Scientist: The target is a DNA-binding helix-turn-helix protein from the Terrabacteria group: MNKEEWYMKLGNSLFQARRKSGLSQEAVAEKLGVSRQTVSKWETDETVPDICQSKKMAVFYNMTLDDLIDFDLEQNKIQEIIEKRMNLWKKN

The starting binder is a nanobody, numbered sequentially along its chain: QVQLVESGGGLVQPRGSLRLSCAASGFTSSIHYVSWYRQAPGKEREMVSTINVRKGIKNYSDSVKGRFTISRDNAKNTVYLHMNSLKPEDTAVYYCNANTDDEEPWGQGTQVTVSS

Here is the predicted structure of the unmutated complex.
Amino acid sequence: MNKEEWYMKLGNSLFQARRKSGLSQEAVAEKLGVSRQTVSKWETDETVPDICQSKKMAVFYNMTLDDLIDFDLEQNKIQEIIEKRMNLWKKN
Amino acid sequence: QVQLVESGGGLVQPRGSLRLSCAASGFTSSIHYVSWYRQAPGKEREMVSTINVRKGIKNYSDSVKGRFTISRDNAKNTVYLHMNSLKPEDTAVYYCNANTDDEEPWGQGTQVTVSS
């Protein structure tokens, strides 16, 4: 998995996990001692949270760190594989 | 400021289809995600689908996967929810919500009723 693909999925995973938890960006920021804009930049892949911040978010969202990071990664990989196989079949 | 207006709700028979629209106005360049939520009578509001408007990454709740599709028309600043194979359980007020640089505003909602 290349670097760009990894970053695309992390921000979306963080956003989806927060939304499932029902917490606002302001609430998460307050719990972490960062600005709301810091949380927003993580969720849009402008910056990456450190491992301690990521673990705290996983706790806030009631999930493991692996689940938080992979919240959307596995789904996107499967979809890309299906699309590539579909395109190969269409060429034939 | 970003304003959202939903439309496209109505009465439909089971296994029918509807397309909902969420039209955005104001500082639309600040929008990162647009989400559809729904709220049935006596229930809490729940997430239905989300799109990352810049990257096109789409997510769906388990209850709608395979039946609903979210999409965006950049030129119209509009996000659509294409609802197929509708069930009475899909009856709810559907709301769109945006994540922006400054706020997460809500639309007013549009009623979808699937007759039994």

How does it sit?

Colleague: It lies against a mostly helical surface. The binder's Tyr33, Thr50 and Asn99 gather around the target's Phe15. From CDR2, Lys55 forms a salt bridge with target Asp45, and Asn59 hydrogen-bonds to Asn12, Gln16 and Asp72. Framework Tyr37 reaches target Arg19, while Glu104 in CDR3 pairs with Arg18. All structures and binding effects here are model predictions, so experiments might show something different.

Scientist: The binder's Glu103, in CDR3, has no lasting contact with the target. Would E103D hurt binding?

Colleague: No, it's predicted to help a great deal, and this mutant becomes the current lead. Asp103 makes no lasting contact either. Elsewhere, binder Ile57 gains contact with target Lys9, and Tyr37 stops resting against target Arg19. These shifts don't explain so large a gain.

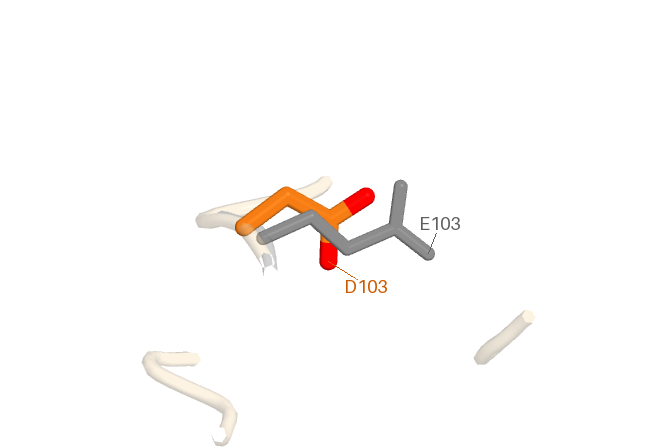
E103D with no target residue near enough to draw; close-ups show old side chains in gray, new ones in orange and target residues in blue. The close-ups each come from a single predicted structure, whose polar contacts are dashed; the text follows the consensus of the predictions, so the two can differ.

Scientist: His32 in CDR1 rests against the target's Thr44. I'd welcome your opinion on whether H32N pushes affinity up or down.

Colleague: Up, in the model, so it joins E103D in the current lead. Asn32 keeps the same contact. A smaller polar side chain may fit more comfortably beside Thr44, though no new interaction shows why.

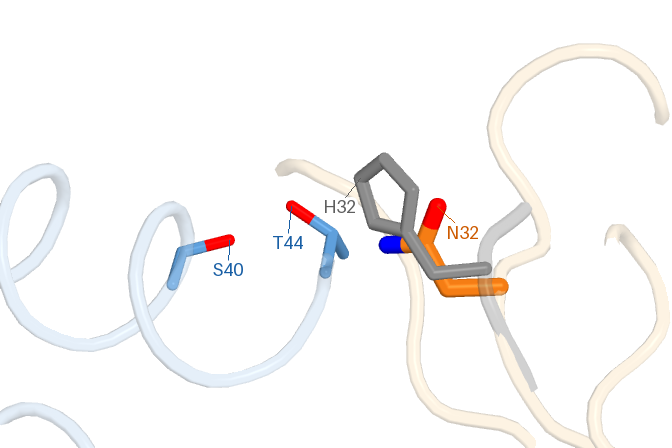
H32N with target Ser40 and Thr44.

Scientist: Asp101 in CDR3 hydrogen-bonds through its backbone to target Arg36. Does D101E help or hurt?

Colleague: It's predicted to hurt, so Asp101 stays. Glu101 keeps both the bond and the charge, leaving the contacts no explanation to offer. Perhaps the longer side chain suits the loop less well.

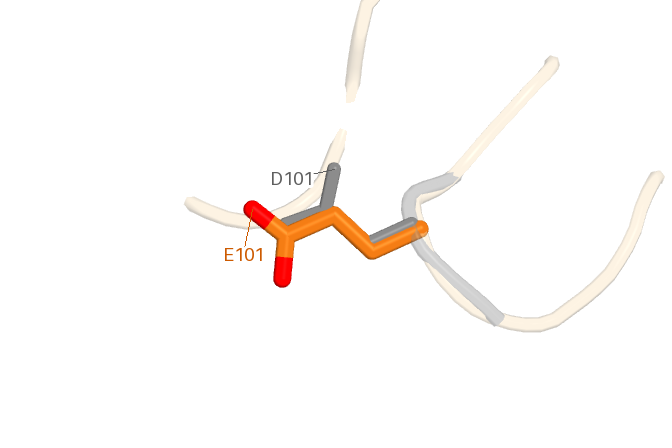
D101E, with no target residue close enough to be shown.

Scientist: Its neighbor Asp102 only grazes target Arg36. Would D102N weaken binding?

Colleague: No, likely no real effect, and the current lead stands. Asn102 brushes the target's Glu26 and Arg36. The negative charge apparently contributes little from this marginal position.

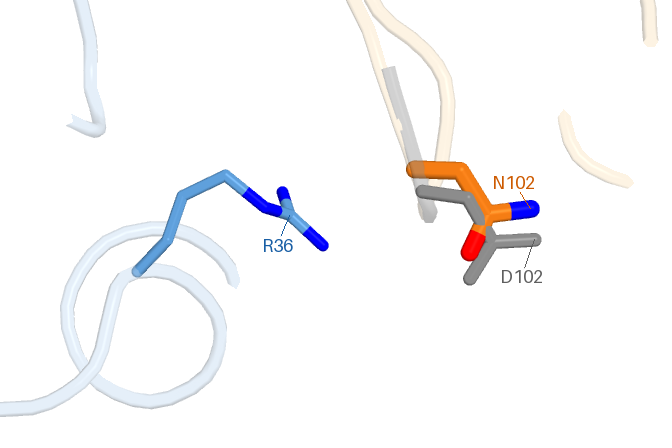
D102N with target Arg36.

Scientist: Binder Thr28 and Val53 have no stable target contacts, Asn52 brushes target Asn12, and Asn99 lies against Phe15. Do T28I, N52R, V53I and N99S together push affinity up or down?

Colleague: Down, by prediction, so they aren't kept. Both isoleucines stay clear of the target, and Ser99 still meets Phe15. Arg52 bonds to the backbone of target Met8 and Thr44 and forms a salt bridge with Asp45. The binder's Asp102 and Glu104 also gain contacts, but Lys55 loses its bridge to Asp45 and Tyr33 its bond to the Asn12 backbone. Arg52 may simply compete with Lys55, though no single mutation can be blamed.

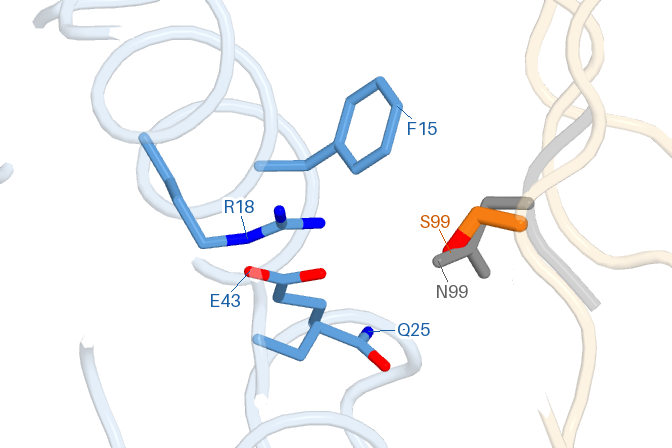
N99S with target Phe15, Arg18, Gln25 and Glu43.

Scientist: In the current lead, Asn32 touches target Thr44, Lys55 bonds to the Met8 backbone and pairs with Asp45, Ile57 meets Lys9 and Asn12, and Asn99 meets Phe15. Does combining N32S, K55L, I57Y and N99L help or hurt?

Colleague: It hurts predicted binding badly, and the set is dropped. Ser32 hardly reaches Thr44, Tyr57 keeps only Lys9, and Leu99 stays against Phe15. Leu55 touches Met8 but can supply neither the hydrogen bond nor the salt bridge. Binder Tyr33 also loses a bond to the target's Gly11 backbone. Losing these polar links plausibly contributes.

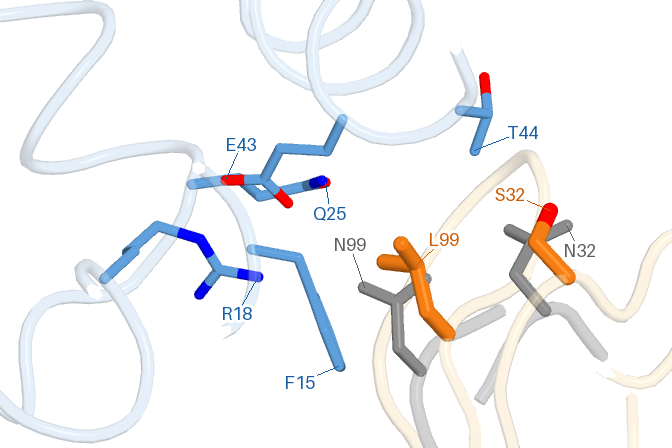
N99L and N32S with target Phe15, Arg18, Gln25, Glu43 and Thr44.

Scientist: Tyr33 in CDR1 bonds to the target backbone at Gly11, Asn12 and Glu43, and leans on Asn12 and Phe15. Ser35 grazes Phe15, with Ile57 and Asn99 as before. Would Y33W, S35R, I57N and N99T hurt?

Colleague: Yes, they're predicted to hurt severely, and none is kept. The model can't place this mutant reliably, so there are no new contacts to read. Two bulkier residues near target Phe15 might crowd the interface.

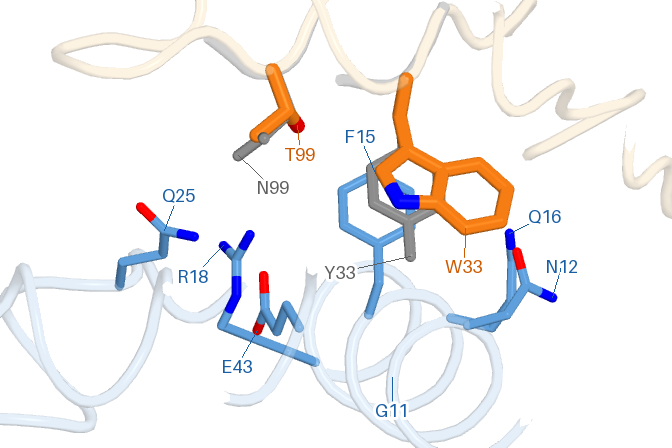
Y33W and N99T overlaid on the current lead's pose, with target Gly11, Asn12, Phe15, Gln16, Arg18, Gln25 and Glu43.

Scientist: Take that same tyrosine, with its backbone bonds and its contact with target Phe15. What's your view of Y33I alone, up or down?

Colleague: Far down in the prediction, with no trustworthy binding arrangement, so Tyr33 stays. Isoleucine is hydrophobic but lacks the ring and hydroxyl. The site probably needs tyrosine's combination of a flat surface and hydrogen bonding.

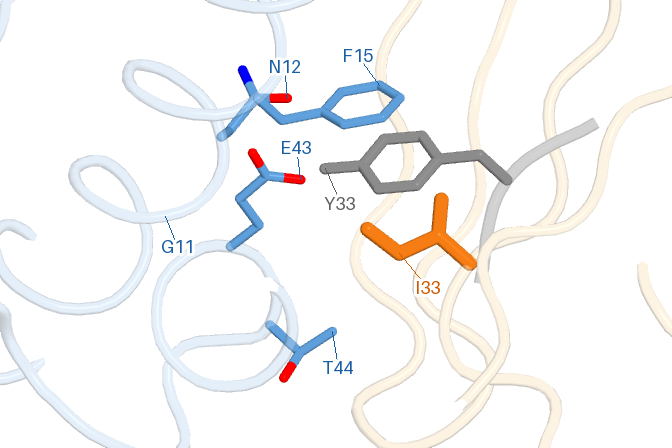
Y33I with target Gly11, Asn12, Phe15, Glu43 and Thr44.

Scientist: Binder Asn59 bonds to target Asn12 and lies against Gln16. Tyr33, Lys55 and Asp101 hold the contacts we've covered. Do Y33W, K55L, N59Y and D101G help or hurt?

Colleague: They hurt greatly in the model, which finds no convincing placement, and the current lead is unchanged. Several hydrogen-bonding groups and the partner for target Asp45 change at once, so their costs can't be separated.

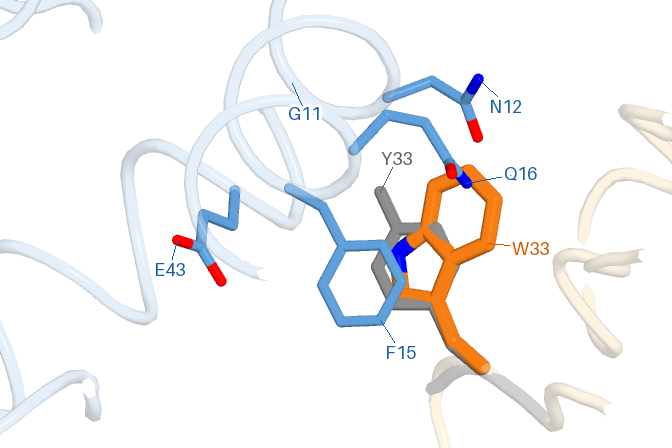
Y33W overlaid on the current lead's pose, with target Gly11, Asn12, Phe15, Gln16 and Glu43.

Scientist: Glu104 in the current lead forms salt bridges with target Arg18 and Arg19, but also sits near the like-charged Glu43. Would E104W hurt?

Colleague: Yes, a large loss is predicted, and Glu104 stays. The mutant's position on the target becomes uncertain. Tryptophan removes the repulsion, but also both salt bridges, and adds bulk. Pairing with the arginines seems to matter more than avoiding Glu43.

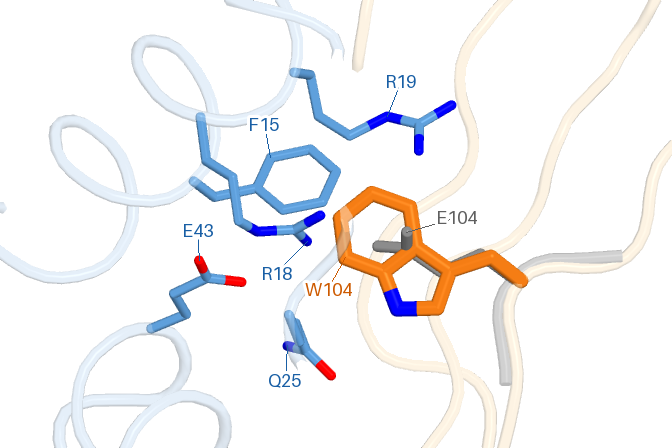
E104W overlaid on the current lead's pose, with target Phe15, Arg18, Arg19, Gln25 and Glu43.

Scientist: Ser35 in CDR1 makes only glancing contact with target Phe15. Does S35R by itself move affinity up or down?

Colleague: Sharply down, as computed, with no dependable docking, so it isn't kept. A long, positive side chain probably lacks room there and may be repelled by the target's Arg18 and Arg19. Light contact needn't mean spare space.

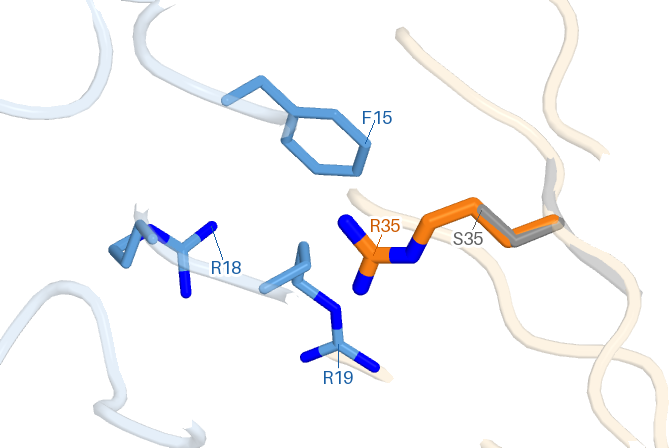
S35R overlaid on the current lead's pose, with target Phe15, Arg18 and Arg19.

Scientist: Thr50 in CDR2 rests on target Phe15 and Gln16. Tyr33 also meets Phe15, Asp102 skims Arg36, and Glu104 pairs with the arginines. Do Y33K, T50N, D102Y and E104R help or hurt?

Colleague: They're expected to hurt heavily, and all are set aside. No credible complex emerges. Lys33 gives up the ring, and Arg104 would face the target's arginines with a like charge. Either could contribute.

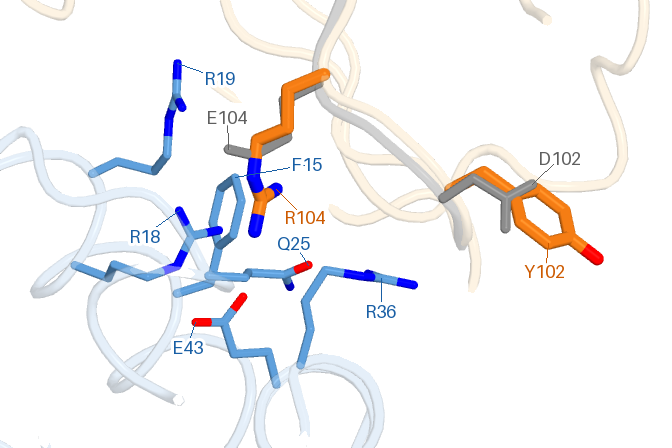
E104R and D102Y overlaid on the current lead's pose, with target Phe15, Arg18, Arg19, Gln25, Arg36 and Glu43.

Scientist: Would N32S, I57A, N99Q and E104H hurt? The original residues contact the target at Thr44, at Lys9 and Asn12, at Phe15, and at Arg18 and Arg19, respectively.

Colleague: Yes, by a wide predicted margin, so the current lead stands. The binder again can't be placed with confidence. Histidine lacks the negative charge at position 104, which fits the tryptophan result, but the other mutations may share responsibility.

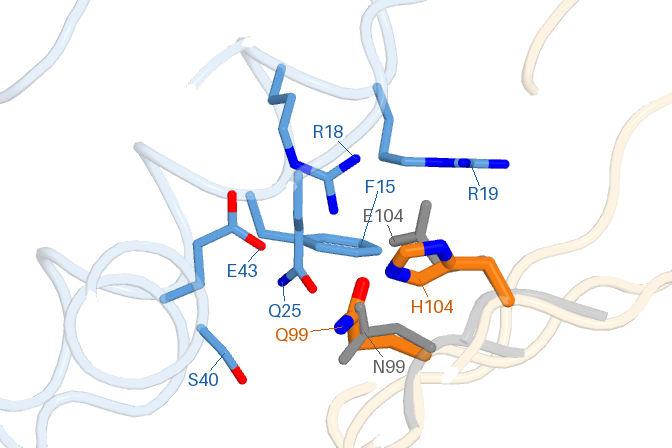
E104H and N99Q overlaid on the current lead's pose, with target Phe15, Arg18, Arg19, Gln25, Ser40 and Glu43.

Scientist: Asn97 in CDR3 hydrogen-bonds to target Arg19, while Tyr33, Ser35 and Thr50 border Phe15. I'd welcome your opinion on Y33F, S35Y, T50S and N97D together.

Colleague: Predicted affinity falls steeply, the arrangement is unresolved, and none carries forward. Asp97 might suit an arginine, but Phe33 lacks the hydroxyl and Tyr35 adds bulk. This mutant can't tell us whether phenylalanine alone would be tolerated.

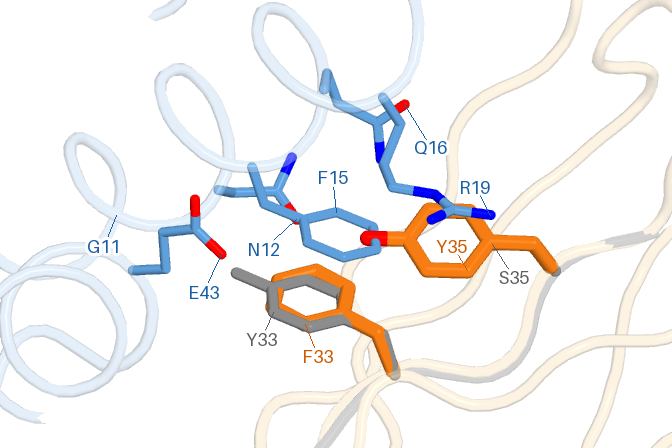
Y33F and S35Y overlaid on the current lead's pose, with target Gly11, Asn12, Phe15, Gln16, Arg19 and Glu43.

Scientist: In CDR2, Asn52 brushes target Asn12, and Val53, Arg54 and Lys58 have no persistent target contact. Do N52Q, V53I, R54K and K58I help or hurt?

Colleague: They help, according to the model, and all four enter the current lead. Gln52 lightly touches target Glu43 and Asp45, while the other three stay clear. Binder Thr50 gains a hydrogen bond to target Gln16, and Asn99 one to Gln25, although Tyr33 loses its bond to Gly11. The group may subtly reseat the binder, but no member can claim the credit.

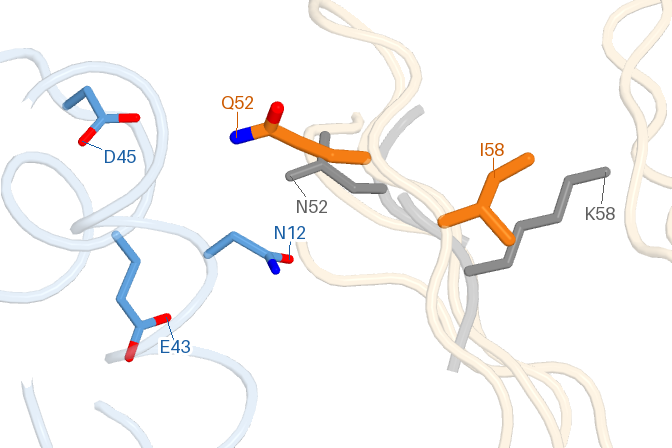
N52Q and K58I with target Asn12, Glu43 and Asp45.

Scientist: Ile57 in CDR2 now rests against target Asn12. Would I57V hurt?

Colleague: No, likely no real effect, so the current lead keeps Ile57. Valine makes the same contact, suggesting that isoleucine's extra carbon adds little.

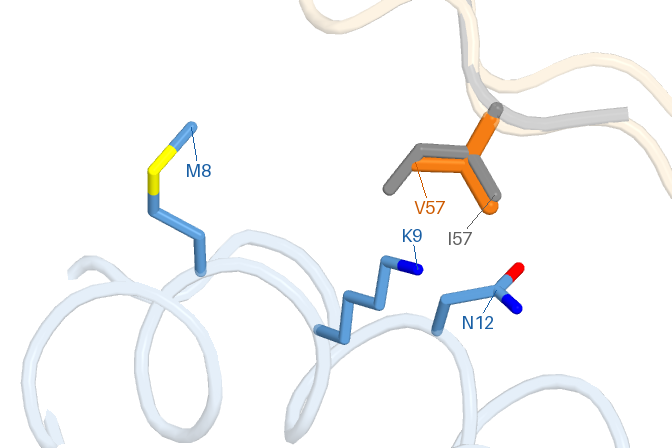
I57V with target Met8, Lys9 and Asn12.

Scientist: Which design comes out best overall?

Colleague: The one carrying H32N, N52Q, V53I, R54K, K58I and E103D. Its predicted binding is far better than the starting design's, and its interface is modelled with confidence: QVQLVESGGGLVQPRGSLRLSCAASGFTSSINYVSWYRQAPGKEREMVSTIQIKKGIINYSDSVKGRFTISRDNAKNTVYLHMNSLKPEDTAVYYCNANTDDDEPWGQGTQVTVSS

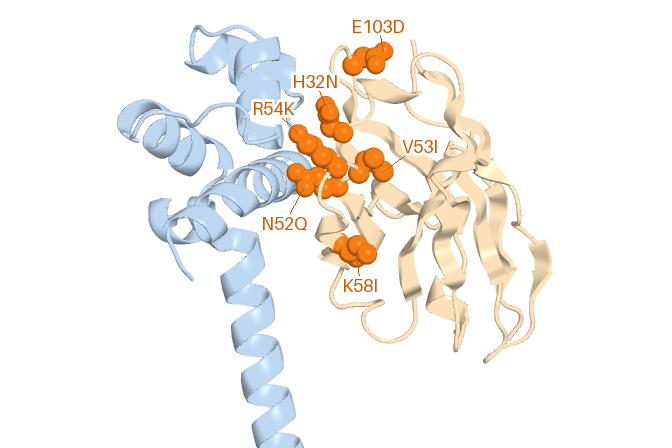
The final complex, with the target pale blue, the binder pale orange and side chains that differ from the start as orange spheres.

Scientist: So what does this target want from a binder?

Colleague: The predictions favor tyrosine at binder position 33, lying against target Phe15 and bonding to the backbone, and glutamate at 104, facing Arg18 and Arg19. Small Ser35 suits the space near Phe15. Asparagine is preferred to histidine at 32, and aspartate to glutamate at 101 and 103. Position 57 accepts isoleucine or valine, and 102 aspartate or asparagine.

The modelled interface also uses binder Lys55 against target Asp45, and polar side chains for hydrogen bonds: Tyr37 and Asn97 to Arg19, Thr50 to Gln16, Asn59 to Asn12 and Gln16, and Asn99 to Gln25. None of those was changed alone, so their individual importance is less certain. The CDR3 backbone at 100 and 101 holds target Arg36.

The predictions argue against replacing Tyr33, removing the negative charge at 104, or putting a large or positive residue at 35. They favor preserving that core and making mostly modest changes around its edges.